# Editing a minibinder against phosphoglycerate mutase

Target, phosphoglycerate mutase: MDITFIRHGHGEHLIDYPNRLNELHPGLTELGESQVTTLCKQLKLDPHDVILVSPTRRTIETALLLTTAEHLTICPFVGPRMFPQDPEYAPFICDQIYSKEELDTQFPGLSVLDFGLECWDEGVNRMDGHQFEVLAKGLLQWCREQDSNIYIISHDGTITNYRILLGEKGLSRRDFLGEAGKYTIKNF

Starting binder, 64 residues: MKIEFNKETLKYLKGVLFQQGKDNLTEEEVKKIILEWYKSKDKSLRKFVKRLIKEGKLKVVKLN

Structure prediction before any mutation:
Amino acid sequence: MDITFIRHGHGEHLIDYPNRLNELHPGLTELGESQVTTLCKQLKLDPHDVILVSPTRRTIETALLLTTAEHLTICPFVGPRMFPQDPEYAPFICDQIYSKEELDTQFPGLSVLDFGLECWDEGVNRMDGHQFEVLAKGLLQWCREQDSNIYIISHDGTITNYRILLGEKGLSRRDFLGEAGKYTIKNF
Amino acid sequence: MKIEFNKETLKYLKGVLFQQGKDNLTEEEVKKIILEWYKSKDKSLRKFVKRLIKEGKLKVVKLN
């Protein structure tokens, strides 16, 4: 079983940079859609594969270009997460996730995997490091129990956090995946 | 020319530059970059700085 991390395509919050970082729920740009269409040609998704998606517009739109809504499971544990964590840096509205109500309104019928998380709307972006580690390791254990390949459609900082949890050393922001980039860990 | 701003604006600007992949910046390095943006041929960068000036979050001061 393999785990593949995918970063979403180019998002609307990056247009007219840096003037749009505080726009709510930015989706994919035309460039982002093109990037994901190219990525799609490189993937062979099996109907039994597990597809986990961050609860943001740009990641859900990325996923819907790769496969069908019925194939997706929305998980807040793969939502935007700053890497490295630094309280000196202000959060941006572009990294707010959908609430469960917003998700149901914007994307009715999507499956959700939250393990009973009490504070969904706060997400994992600035979550305490120990708390995040517990939640993320729980998710990774759940992934190991699936008899299939796992795809996680997420964000550059979040993917880097997971790569570190999976044992990679010495990662920095220079190791961030590019837009619509993928990173596979074989024999997860 | 000099750029002046408070700690709250510094925190915001560090976040913007962090999204660009620039980290571990001192306040003086941030000021230098923002002054470059103010003078930039890139309209988006100039617009950003001018908006912060209009919002009172940042000042450009000519000192000779």

The site consists mostly of target loops. One stretch, D16 to L21, meets all three binder helices. Another, M82 to F92, presents aromatic rings, backbone groups and the acidic E88 to binder helix 1, with the target's helical R173 alongside.

All structures and binding outcomes here are computed, and none comes from an experiment. Each mutant is made from and compared with the template, the best design so far, and its edits carry forward only if it becomes the new template.

## N24Y

Binder loop residue N24 only grazes target Y89. Tyrosine here is predicted to be harmless but no help. It finds no lasting target contact, which probably explains the indifference.

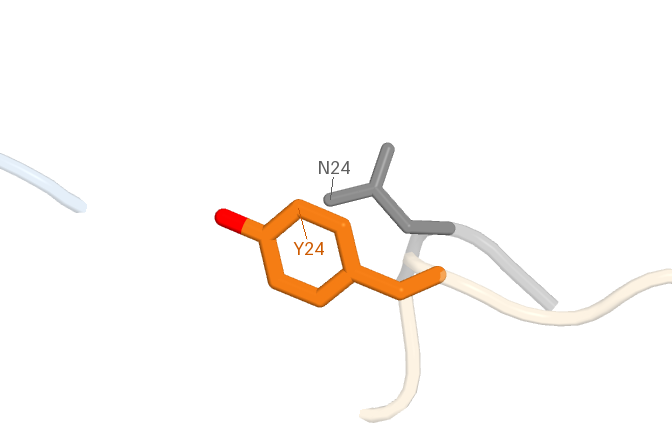
N24Y, with the old side chain gray and the new one orange; target residues, blue in close-ups, are too distant to appear here. Only one of the repeated predictions is pictured each time, with dashes for its possible hydrogen bonds; only those that persist from model to model count as bonds in the text.

## S44Y

Binder S44, in helix 3, rests against target D16, hydrogen-bonds to it and makes a backbone hydrogen bond with target N19. The tyrosine mutant is predicted to bind worse. Its placement is uncertain, but the ring may be too large for this close polar contact.

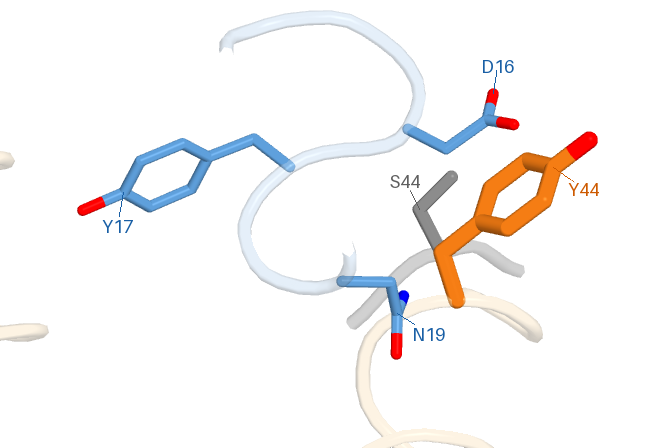
S44Y beside target D16, Y17 and N19.

## Q20N and S44T

Binder Q20, in helix 1, lies against target Y17, while S44 bonds to target D16 and N19. With asparagine and threonine in their places, the mutant comes out behind in the prediction. No reliable complex emerges, and either the shorter amide or the added methyl group could be responsible.

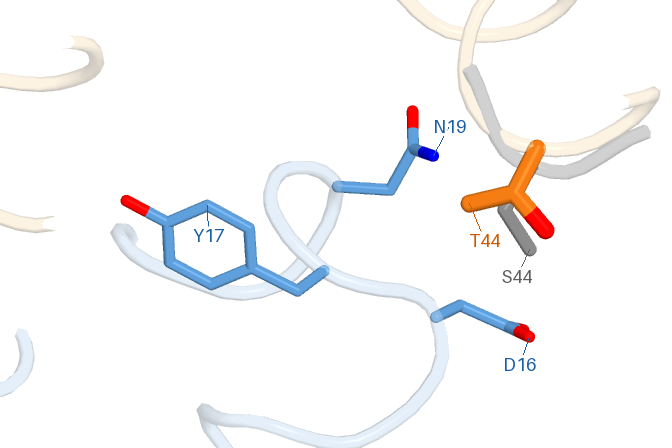
S44T beside target D16, Y17 and N19.

## S44M and F48T

These helix 3 edits replace S44, the partner of target D16, and F48, which covers target P18 and N19. The mutant underperforms badly in silico and cannot be placed with confidence. Losing a hydroxyl and an aromatic face together plausibly loosens this helix's hold, though their shares are unknown.

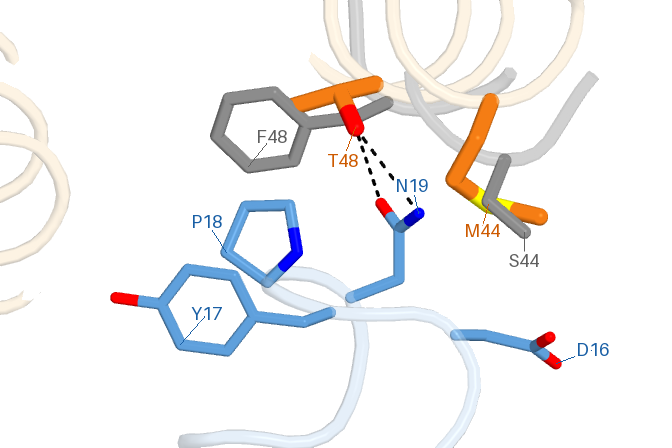
S44M and F48T with target D16, Y17, P18 and N19.

## G21E and D23E

In the binder loop, G21 brushes target R173, and D23 brushes both R173 and Y89. Glutamate at both positions leaves the prediction about level. These contacts stay marginal, with no salt bridge to the arginine, and binder V16 loses touch with target L21.

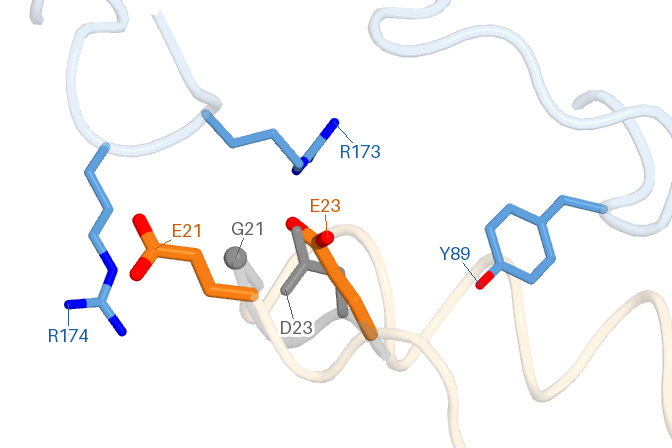
G21E and D23E near target Y89, R173 and R174.

## K11L

Binder K11, in helix 1, hydrogen-bonds to the backbone of target P87 and lies along E88, Y89 and A90. Leucine is predicted to be harmless. It retains only the E88 contact, suggesting that the lysine's hydrogen bond contributes little on balance.

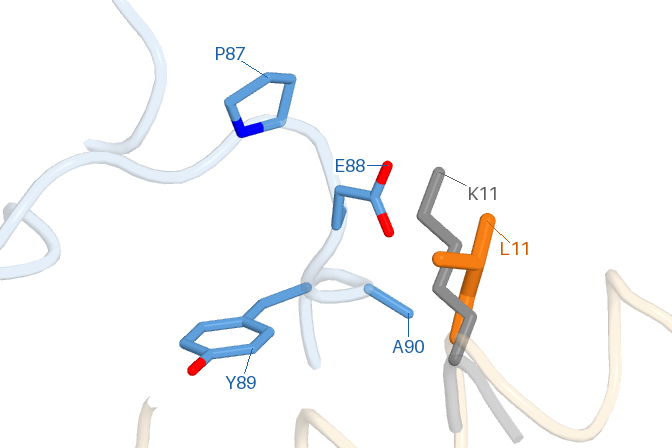
K11L beside target P87, E88, Y89 and A90.

## K14R

Binder K14, in helix 1, forms a salt bridge with target E88 and leans on Y89. Arginine performs about equally in silico. Both contacts persist, so either positive side chain appears to serve.

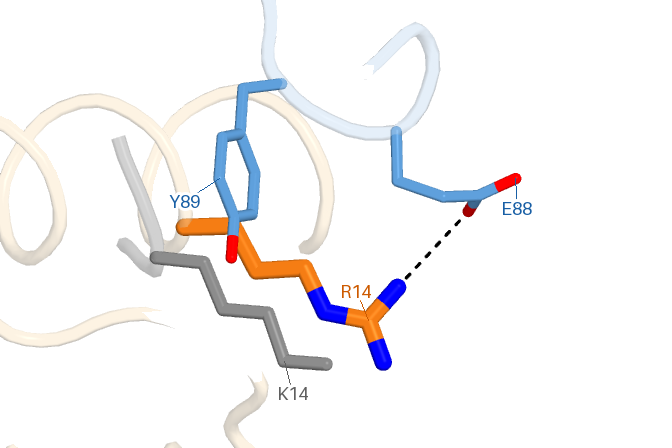
K14R with target E88 and Y89.

## L45F and R51N

In binder helix 3, L45 skims target Y17 and P18, and R51 scarcely reaches target N19. Changing them to phenylalanine and asparagine makes little predicted difference. F45 now sits against Y17 and P18, while N51 remains peripheral. The added packing may be worth little, or the second edit may offset it.

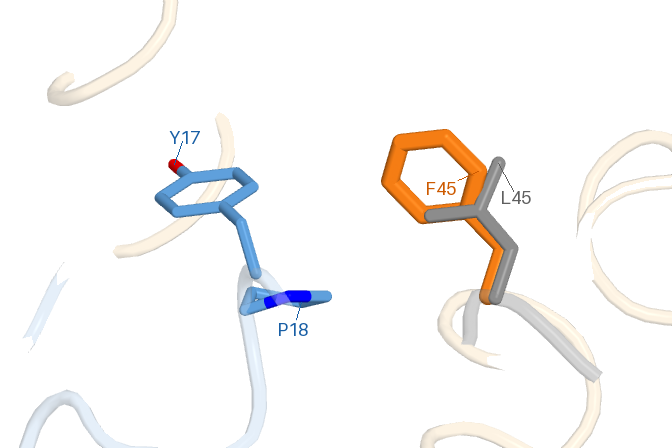
L45F beside target Y17 and P18.

## Q19F

Binder Q19, in helix 1, touches target F92. The phenylalanine mutant is predicted to bind better and becomes the template. Its ring keeps F92 and also reaches target Y17, L21 and C94. The likely benefit is that a nonpolar side chain fills a largely hydrophobic space between the target loops, where an amide is less suitable.

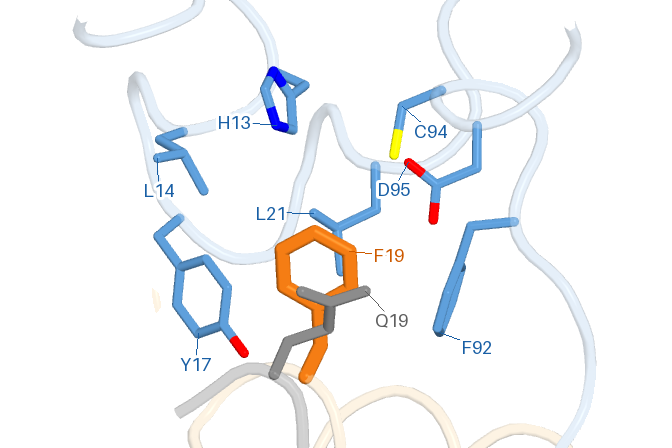
Q19F among target residues including Y17, L21, F92 and C94.

## G15D

Binder G15, in helix 1, makes glancing contact with target Y89, A90 and F92. Aspartate is predicted to be very harmful. No dependable binding geometry results; a carboxylate may be costly to bury so near aromatic rings and backbone carbonyls.

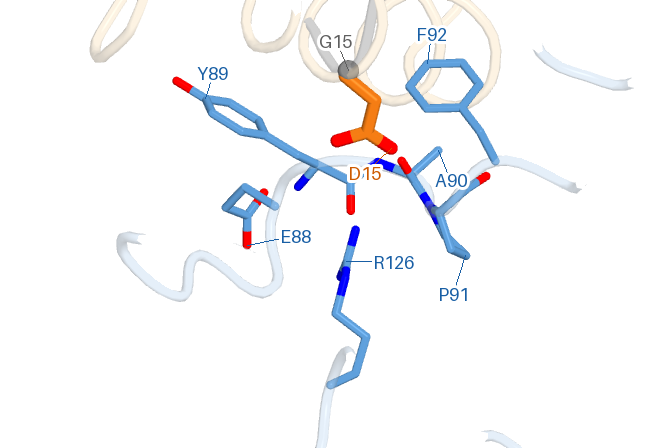
G15D laid onto the template's pose, near target Y89, A90 and F92.

## S44I

Binder S44 still supplies the hydrogen bonds to target D16 and N19. Isoleucine underperforms in silico, with no clear placement on the target. Every replacement tried here is bulkier, and even the mutant carrying threonine falls behind, albeit with a second edit. Small size may therefore matter alongside the hydroxyl.

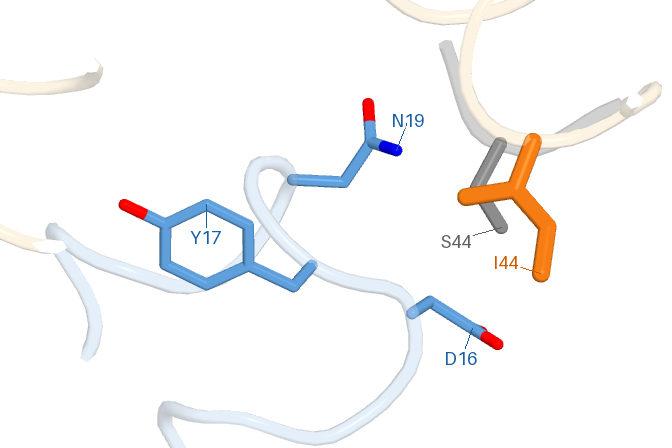
S44I beside target D16, Y17 and N19.

## D23S and W37T

In this template, binder loop residue D23 rests on target Y89, and W37 of helix 2 on target P18. With serine and threonine respectively, the mutant comes out far behind in the prediction. Its pose is unresolved. Lost packing between tryptophan and proline is a plausible cause, but neither edit is tested alone.

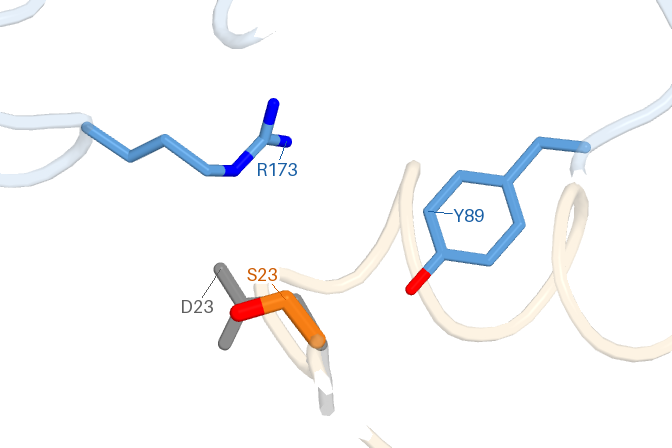
D23S near target Y89 and R173.

## D23L

Here binder D23, the neighbour of target Y89, changes alone to leucine. Predicted binding is essentially unchanged. The leucine settles against target P84 and R173 instead. Aspartate thus seems dispensable, which points suspicion toward W37T in the preceding mutant.

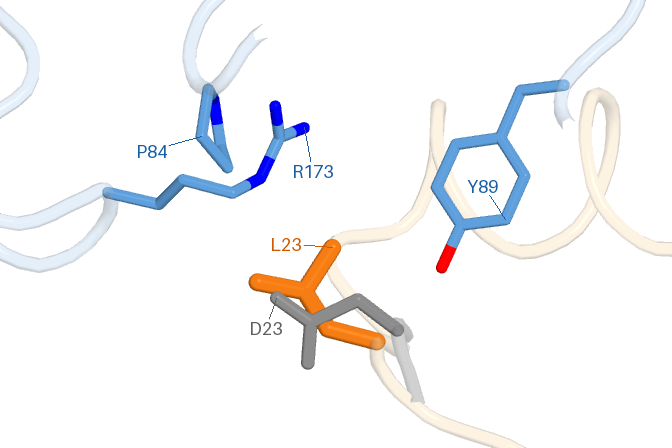
D23L with target P84, Y89 and R173.

## G15V and F18L

In binder helix 1, G15 lies near target Y89, A90 and F92. F18 nestles among target M82, F83, P84, Y89 and R173, with a backbone hydrogen bond to the last. Valine at 15 with leucine at 18 is predicted to bind far worse. Without a trustworthy structure, crowding at 15 and lost aromatic packing at 18 both remain possible causes.

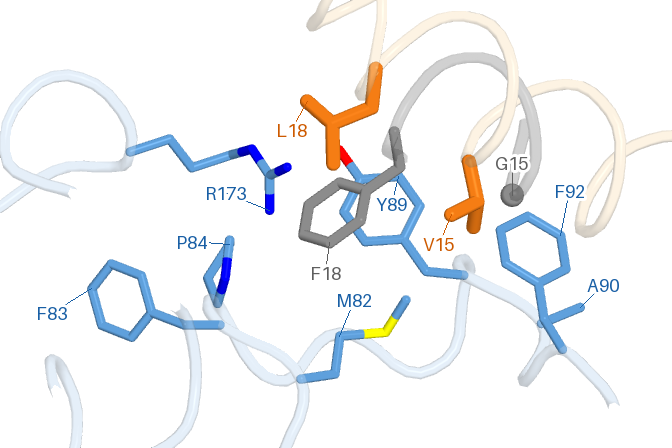
G15V and F18L among target M82, F83, P84, Y89, A90, F92 and R173.

## F18R

Binder F18, whose ring contacts target M82, F83, P84, Y89 and R173, now becomes arginine. This mutant comes out far ahead in the prediction and is the new template, retaining Q19F.

R18 keeps the packing against M82, Y89 and R173 and the backbone bond to R173, and adds hydrogen bonds to the backbone of F83 and P84. Guanidinium is a good donor to carbonyls, which may outweigh repulsion from the nearby R173. Elsewhere, binder W37 and L45 gain contact with target Y17, while binder Q20 loses a backbone hydrogen bond to it.

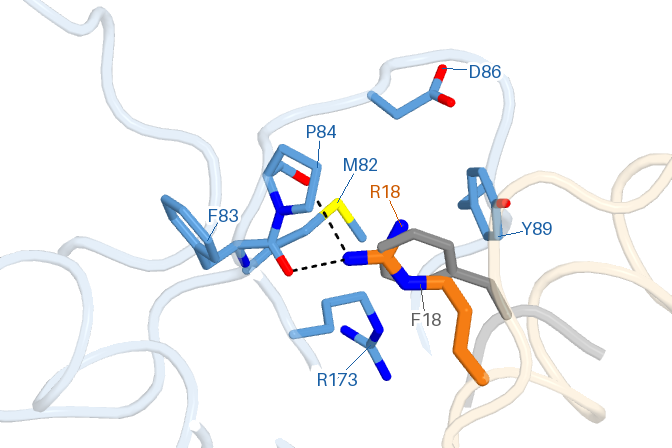
F18R among target M82, F83, P84, Y89 and R173.

## Y12E

Binder Y12, in helix 1, lies against target F92. Glutamate is predicted to be severely harmful. It holds no stable target contact, and other packing disappears: binder K11 with target Y89, F19 with target C94, and D23 with target R173. Although binder K14 regains its salt bridge to target E88, removing the ring seems to unsettle the helix's fit.

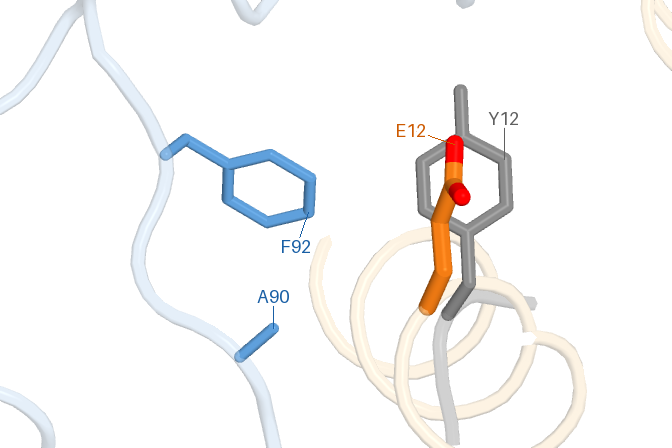
Y12E near target A90 and F92.

## Y12E and G15S

The same replacement of binder Y12, which contacts target F92, is paired with serine at G15, which lightly touches target Y89 and F92. The pair outperforms the template in silico, and both edits are kept.

S15 hydrogen-bonds to the backbone of target A90 and presses against F92, while E12 only grazes A90. Binder K14 regains the bridge to target E88 and F48 adds a backbone hydrogen bond to target N19, but R18 loses its hydrogen bonds to target F83, P84 and R173. Since only G15S separates this mutant from the preceding one, serine accounts for the recovery, probably by anchoring the helix with a small, neutral donor. Its effect alongside Y12 is untested.

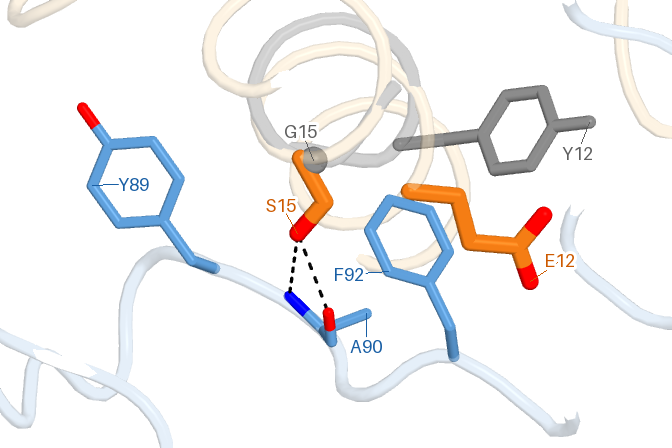
Y12E and G15S with target Y89, A90 and F92.

## The resulting design

The best design carries Y12E, G15S, F18R and Q19F. Its interface is confidently modelled, and it is predicted to bind far better than the starting binder.

Final sequence: MKIEFNKETLKELKSVLRFQGKDNLTEEEVKKIILEWYKSKDKSLRKFVKRLIKEGKLKVVKLN

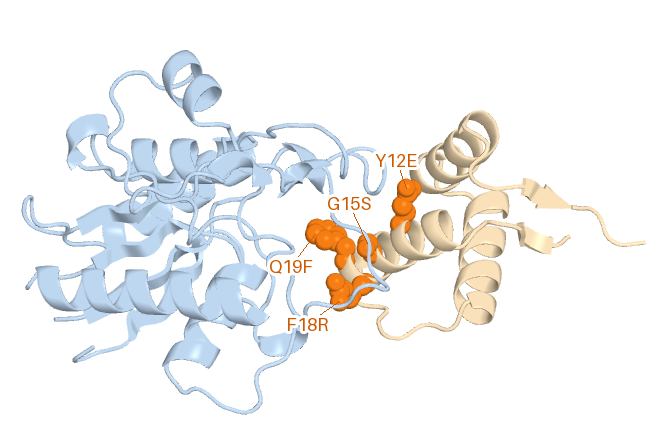
The final complex, with the target pale blue, the binder pale orange and the side chains from Y12E, G15S, F18R and Q19F as orange spheres.

## What the target wants

In binder helix 1, the predictions favor an aromatic ring at 19, which finally sits among target L14, Y17, L21 and F92. They favor arginine at 18, against target Y89 and R173, although its hydrogen bonds do not persist and may not explain its advantage. Position 15 suits a small residue, with serine reaching the target's A90 backbone, and either lysine or arginine at 14 pairs with target E88.

Facing target D16 to N19, the predictions favor keeping the binder's small, polar S44 and, on the evidence of paired edits, the aromatic W37 and F48 over target P18. Binder V16 against target Y17 and K47 bridging to target D16 also persist, though neither is varied.

The choices to avoid are bulk at 44, aspartate at 15, G15V combined with F18L, and glutamate at 12 without serine at 15. The edits at 11, 45 and 51, and those confined to the binder loop, offer little predicted gain, even when they add contacts.